A tyrosine stands on the helical face of the target, a glutaredoxin from Magnetobacterium, with a hydrophobic patch beside it and charged residues around it. A minibinder of 76 residues was modelled against this face. Nothing here was measured; every structure and outcome was computed.

Target sequence: MWIYCDTLYDATFMLGDMDSPENQQGLEAMIADYMEKGFLDNIIDMLRYDAGLYGVVAVLLRDERLRVRIGAIALIEALKELGLEVVQDIADSLVPLLGEDNPNVRGDAAYVFGIIGQERHIMPLERLLDDDNTEVAQTAKDSVDLILSEVRL

Starting binder sequence: MLEDKLEQAFWKFRRFVLKGGGSPKTRIEFYRAFFNALDQAEEDGGKDDEEIFDALFEAFERLVSAKLKDGKKRRQ

The two are predicted to dock like this:
Amino acid sequence: MWIYCDTLYDATFMLGDMDSPENQQGLEAMIADYMEKGFLDNIIDMLRYDAGLYGVVAVLLRDERLRVRIGAIALIEALKELGLEVVQDIADSLVPLLGEDNPNVRGDAAYVFGIIGQERHIMPLERLLDDDNTEVAQTAKDSVDLILSEVRL
Amino acid sequence: MLEDKLEQAFWKFRRFVLKGGGSPKTRIEFYRAFFNALDQAEEDGGKDDEEIFDALFEAFERLVSAKLKDGKKRRQ
């Protein structure tokens, strides 16, 4: 069950020194741990109020923990349903994940592009059509087909 | 292992979604159900595999039923 914690919101913002790389990595790791604990709604609110944190989504989708990746996918869908412009920044930030060594990360990223991808994301996805992992290749194909079906030329 | 089986089930769900299945709301409900299934699989003395997959099937049926209720009105 996804839950909301008022004190978690305050502690997260009080700990963030946005200018320090070490604090940025620490904040992103803490957000990943919060996602594993089910604090999706807190993280949605963080991104609604500070869209500059959008880079955390790529961190969540790189996580080896399946729960964190599922939470990241749910976060992306929720942000899209809210109509937030940051979703396009998120999509662009996920392109490098299509080249990750872990096929689960590649597959999850390929899936997400079927939901939030635009025409410009087709070329990176097409590189996965001959991926050694057949599930990744099939996911990339399905996402390309879905993006194309939504594009009017 | 149970987590591996759950990941395989998520792959099948992804195929359903990318073929146009589900609505944004029913997909989010399924992600929640899947997240909870993974959480229960990690608990010591947690639910057995059958109970976990039964909960996922219930969430998946809601996803599919939303699409099937649109059967006569494909445009809505």
């Amino acid at each position: 069950m996804w839950i909301y914690c008022d004190t978690l919101y305050d502690a997260t913002f009080m700990l963030g020194d946005m200018d320090s790389p070490e604090n940025q990595q620490g904040l992103e790791a803490m957000i990943a741990d919060y996602m594993e604990k089910g604090f999706l709604d807190n993280i949605i609110d963080m991104l609604r109020y500070d869209a500059g944190l959008y880079g955390v989504v790529a961190v969540l989708l790189r996580d080896e923990r399946l729960r964190v990746r599922i939470g990241a996918i749910a976060l992306i869908e929720a942000l899209k349903e809210l109509g937030l412009e940051v979703v396009q920044d998120i999509a662009d930030s996920l392109v490098p994940l299509l080249g990750e060594d872990n096929p689960n990360v590649r597959g999850d990223a390929a899936y997400v592009f079927g939901i939030i991808g635009q025409e410009r994301h087709i070329m990176p996805l097409e590189r996965l059509l001959d991926d050694d992992n057949t599930e990744v290749a099939q996911t990339a194909k399905d996402s390309v087909d879905l993006i194309l079906s939504e594009v009017r030329l | 292992m149970l987590e591996d089986k759950l990941e395989q089930a998520f792959w099948k769900f992804r195929r359903f979604v990318l073929k146009g299945g589900g609505s944004p709301k029913t997909r989010i409900e399924f992600y929640r159900a899947f997240f909870n299934a993974l959480d229960q699989a990690e608990e010591d003395g947690g639910k057995d595999d059958e109970e976990i997959f039964d909960a996922l099937f219930e969430a998946f049926e809601r996803l599919v039923s939303a699409k099937l209720k649109d059967g006569k009105k494909r445009r809505q």

In the starting model, the binder's first helix lay against that tyrosine, Y111, and its second ran along the target's I70, I73 and A74. Each variant was compared with the template, the best design up to that point. All replacements were in the binder.

## Positions 7 and 24

Adding E to S at position 7 and P to A at position 24 was predicted to leave binding about the same. In the first helix, E7 had touched the target's L66, formed a salt bridge with R69 and hydrogen-bonded to N104, whereas serine only grazed L66. In the second, alanine loosened the proline's contact with the target's E81. These contacts appeared dispensable, but the template was kept.

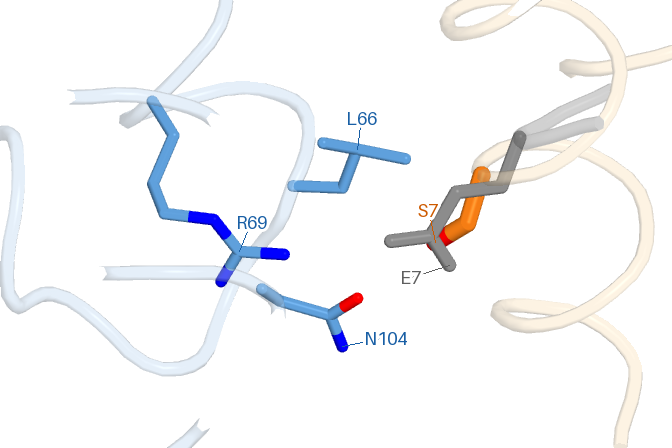
E to S at position 7 beside L66, R69 and N104, with the old side chain gray, the new one orange and the target's residues blue. The close-ups each come from a single predicted structure, whose polar contacts are dashed; some don't hold up in repeat predictions, and the text doesn't count them.

## Position 27

The variant with R to E at position 27 was predicted to lower affinity. The arginine, in the second helix, had paired with the target's E77. Glutamate lay against the target's I73, A74, E77 and Y111 and hydrogen-bonded to Y111, but a salt bridge had given way to neighbouring negative charges, which probably outweighed the new contacts.

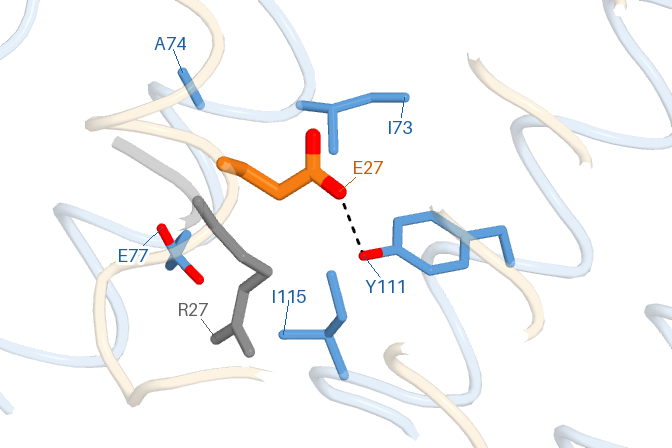
R to E at position 27 near the target's I73, A74, E77 and Y111, with the old binder laid onto the new pose.

## Positions 11 and 14

Per the model, W to F at position 11 with R to A at position 14 severely impaired recognition, and no reliable complex emerged. W11 had rested on the target's E135. R14 had paired with the target's D108, hydrogen-bonded to the G107 backbone and lain against Y111. Alanine can do little of this, although either replacement might have been responsible.

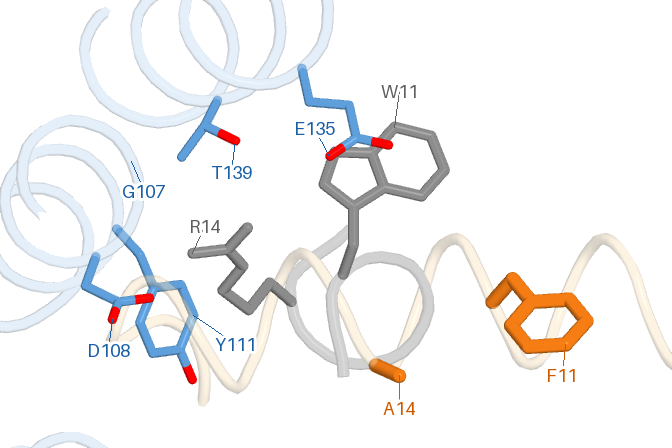
W to F at position 11 and R to A at position 14, laid onto the earlier pose near the target's G107, D108, Y111 and E135.

## Positions 15 and 31

R to Q at position 15 with Y to H at position 31 neither helped nor hurt predicted binding. Glutamine only brushed the target's Q138, where arginine had rested. Y31, in the second helix, had covered the target's I73, A74 and E77 and hydrogen-bonded to E77 and Y111; histidine retained only A74. A smaller polar ring apparently sufficed, though the variant was not adopted.

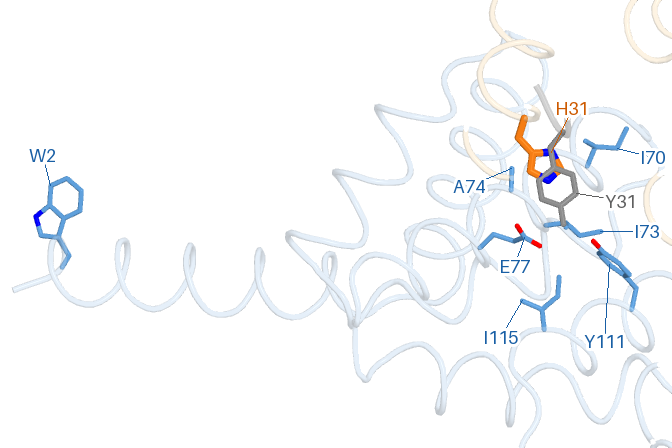
Y to H at position 31 among the target's I73, A74, E77 and Y111.

## Positions 14 and 31

Adding R to V at position 14 and Y to L at position 31 was expected to make binding much weaker. The binder could not be placed with confidence. Neither aliphatic side chain could reproduce the earlier polar bonds to the target's G107, D108, E77 and Y111. Both variants lacking R14 had now fared badly, suggesting its importance without isolating it.

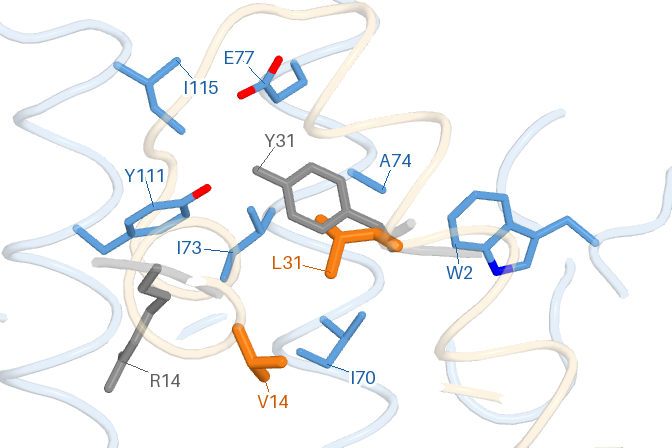
Y to L at position 31 and R to V at position 14, laid onto the earlier pose with the target's I73, A74, E77 and Y111.

## Positions 31 and 39

The variant with Y to K at position 31 and D to S at position 39 was computed to lower affinity sharply, again without a dependable pose. Lysine substituted a flexible, charged chain for the ring over the target's I73 and A74, while serine could not keep D39's salt bridge to the target's R67. Their contributions could not be separated.

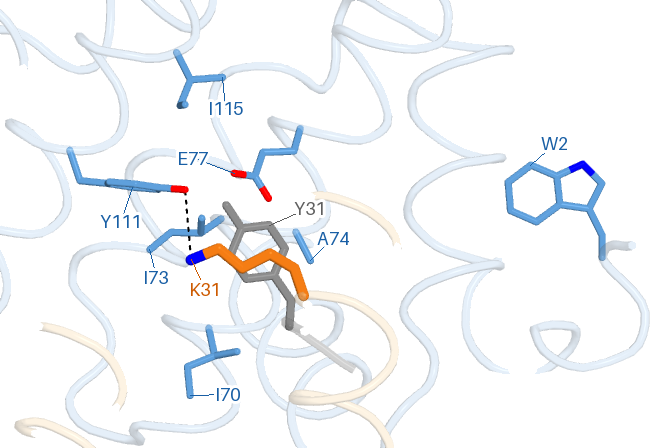
Y to K at position 31 near the target's I73, A74, E77 and Y111.

## Position 13

In the model, F to M at position 13 enhanced recognition, and this variant became the template. The phenylalanine, in the first helix, had only skimmed the target's Y111, and methionine made no persistent contact. The binder's L6 newly reached the target's I70 while some other contacts lapsed, so any benefit was probably indirect.

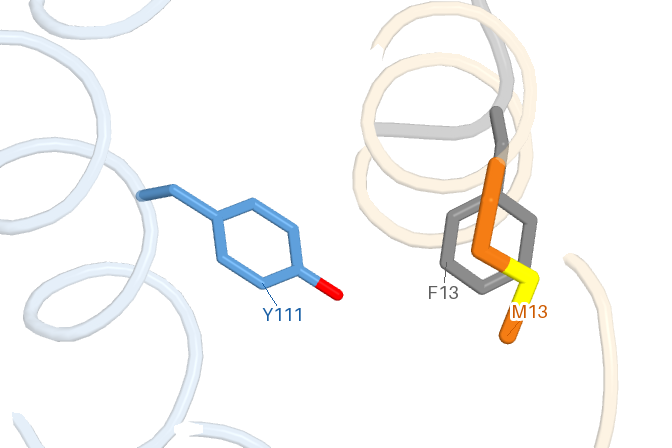
F to M at position 13 near the target's Y111.

## Position 44

D to N at position 44 greatly hurt predicted binding. Neither side chain, in the second helix, held any lasting contact with the target. The binder's L6 left the target's L66 and I70 and other contacts formed, but these shifts did not explain so large an effect.

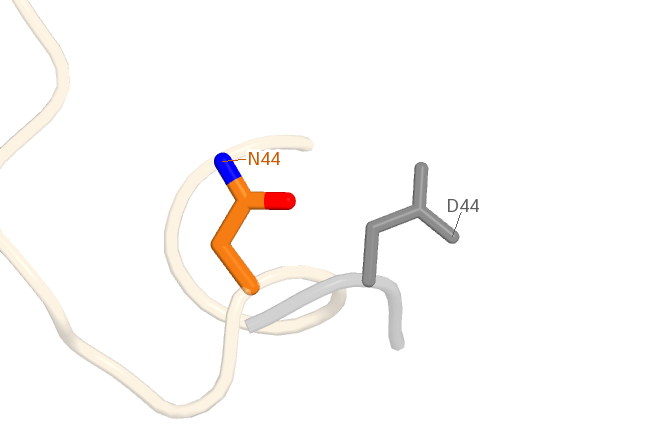
D to N at position 44, with the old binder laid onto the new pose and no target residue close enough to draw.

## Positions 4 and 32

Adding D to S at position 4 and R to K at position 32 made no appreciable difference to predicted binding. Serine, in a loop near the start of the chain, grazed the target's L66, where aspartate had made no regular contact. Lysine, in the second helix, preserved the arginine's salt bridge to the target's D41. The template stayed unchanged.

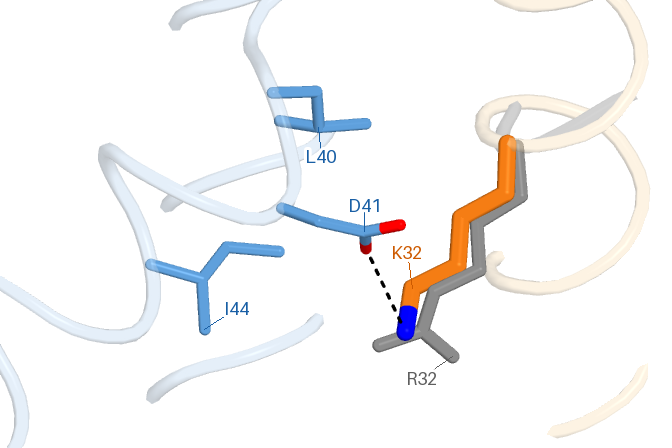
R to K at position 32 beside the target's L40, D41 and I44.

## Position 32

The variant carrying only R to K at position 32 was predicted to lower affinity. The salt bridge to the target's D41 survived, so the contacts offered no clear reason. Serine at position 4 may have offset a cost of lysine in the preceding variant.

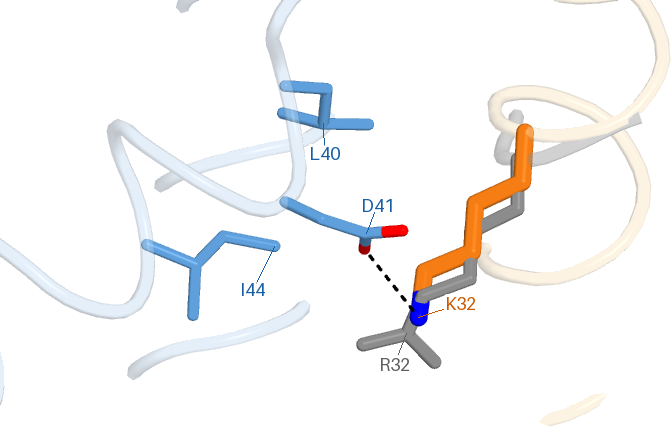
R to K at position 32, with the target's L40, D41 and I44.

## Position 38

According to the model, L to I at position 38 probably left recognition intact. Leucine, in the second helix, had lain against the target's R67, and isoleucine touched both R67 and L66. Similar size and hydrophobicity plausibly made them interchangeable, and the template retained leucine.

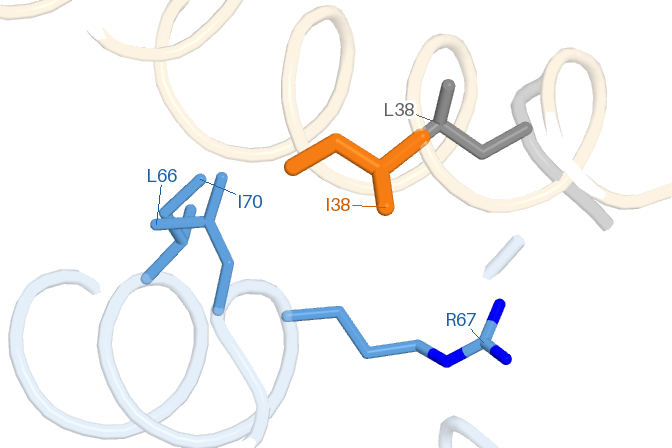
L to I at position 38 near the target's L66, R67 and I70, with the old binder laid onto the new pose.

## Position 35

F to L at position 35 hurt computed binding. From the second helix, the ring had covered the target's G38, L40, I70 and G71, whereas leucine met only R67. Glycines leave room for a broad, flat side chain, and leucine probably filled that space less well.

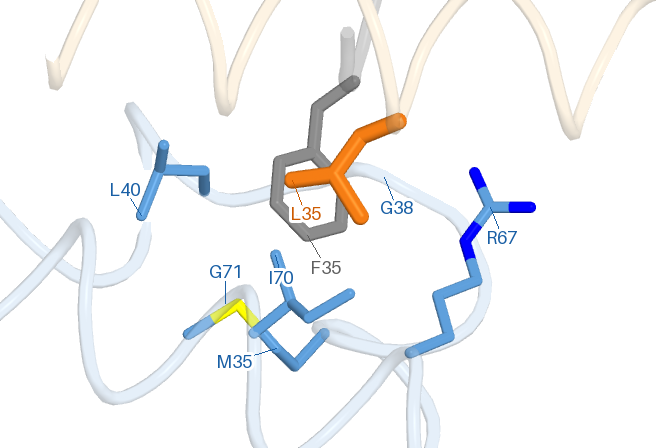
F to L at position 35 among the target's G38, L40, R67, I70 and G71.

## Positions 10 and 17

Adding F to L at position 10 and V to S at position 17 was expected to weaken binding greatly. F10 had spanned the target's I70 and I73, but leucine reached only I70. Serine stayed against the target's Y111, as valine had, and added a hydrogen bond. Reduced hydrophobic coverage at either of these first-helix positions could have explained the loss.

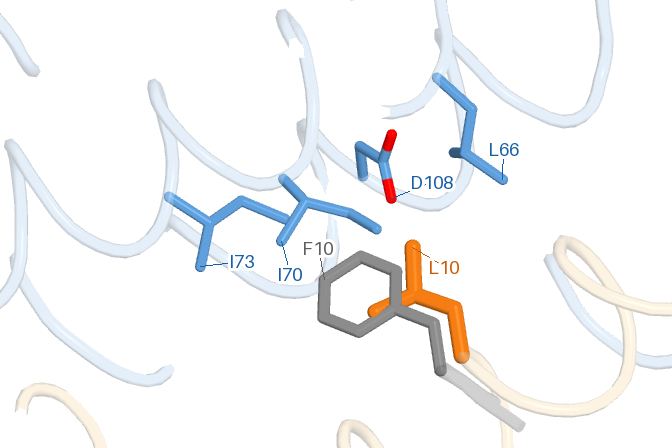
F to L at position 10 near the target's L66, I70, I73 and D108.

## Positions 10 and 38

The variant with F to W at position 10 and L to I at position 38 was predicted to enhance affinity, and it became the template. Tryptophan kept the target's I70 and I73, extended to L66 and Y111, and hydrogen-bonded to D108. Isoleucine remained against the target's R67. Since isoleucine alone had been neutral, the gain probably came from the indole, which combines a wide nonpolar face with a hydrogen-bond donor.

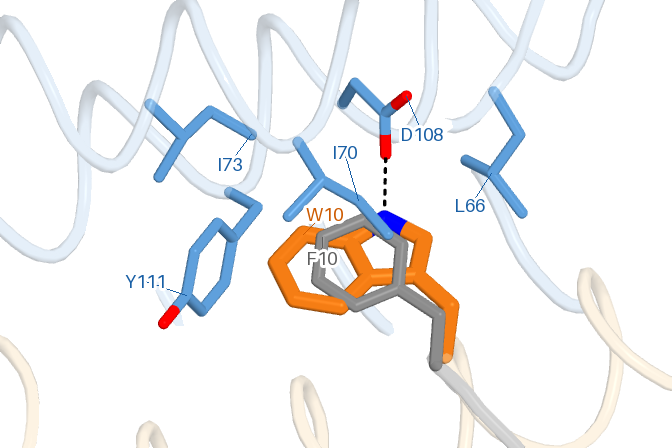
F to W at position 10 among the target's L66, I70, I73, D108 and Y111.

## Position 18

Per the model, L to R at position 18 strongly impaired recognition. Leucine, in the first helix, had nestled among the target's Y111, G114, D142 and L146. Arginine hydrogen-bonded to the target's S143 and Y111 backbone but lost G114 and D142, and the binder's W10 left Y111. The long, charged side chain probably fitted this hollow poorly.

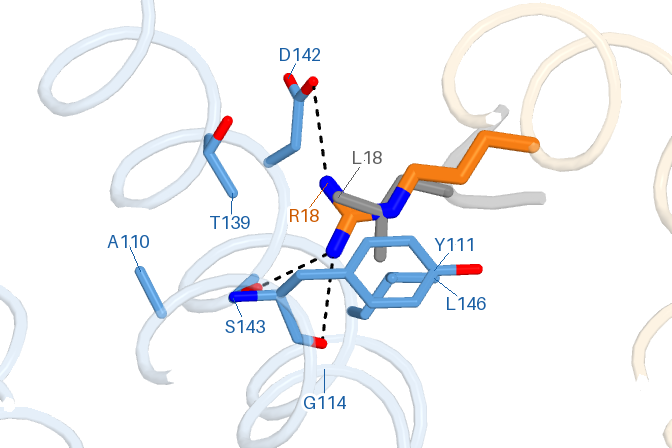
L to R at position 18 among the target's Y111, G114, D142, S143 and L146.

## Position 74

R to K at position 74 neither helped nor hurt modelled binding, and was not retained. The charge was conserved, and neither side chain in this loop consistently touched the target.

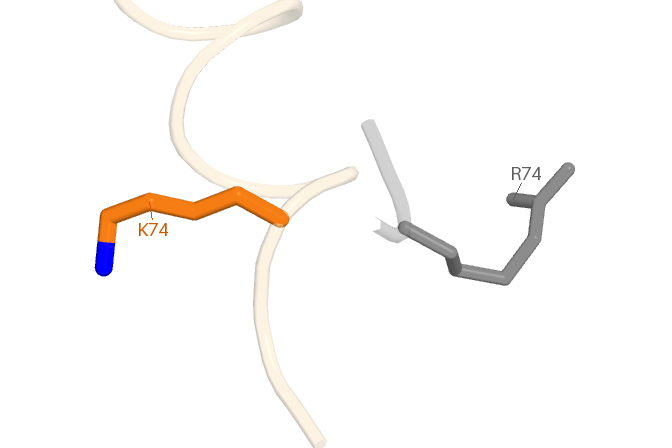
R to K at position 74, with no target residue near enough to be drawn.

## The resulting design

The best design carried F to W at position 10, F to M at position 13 and L to I at position 38. Its interface was modelled with confidence, and it was predicted to bind far better than the starting design.

Final binder sequence: MLEDKLEQAWWKMRRFVLKGGGSPKTRIEFYRAFFNAIDQAEEDGGKDDEEIFDALFEAFERLVSAKLKDGKKRRQ

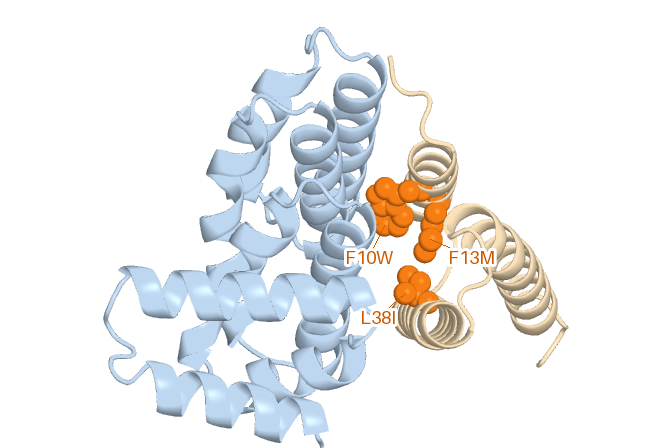
The final complex, with the target pale blue, the binder pale orange and the side chains that differ from the start as orange spheres.

The predictions favored a large aromatic at binder position 10, preferably tryptophan, spanning the target's I70, I73 and Y111 and bonding to D108. They favored phenylalanine at position 35 over the target's glycines, leucine at 18 beside its Y111, and methionine at 13 for reasons that remained unclear. Position 38 accepted leucine or isoleucine. Paired replacements suggested, less firmly, keeping a ring at 31 and a nonpolar residue at 17.

Around this core, the predictions favored arginines facing the target's acids: position 27 toward E77, 32 toward D41 and probably 14 toward D108. They argued against an acid at 27, arginine at 18, a smaller side chain at 35 and asparagine in place of the binder's D44.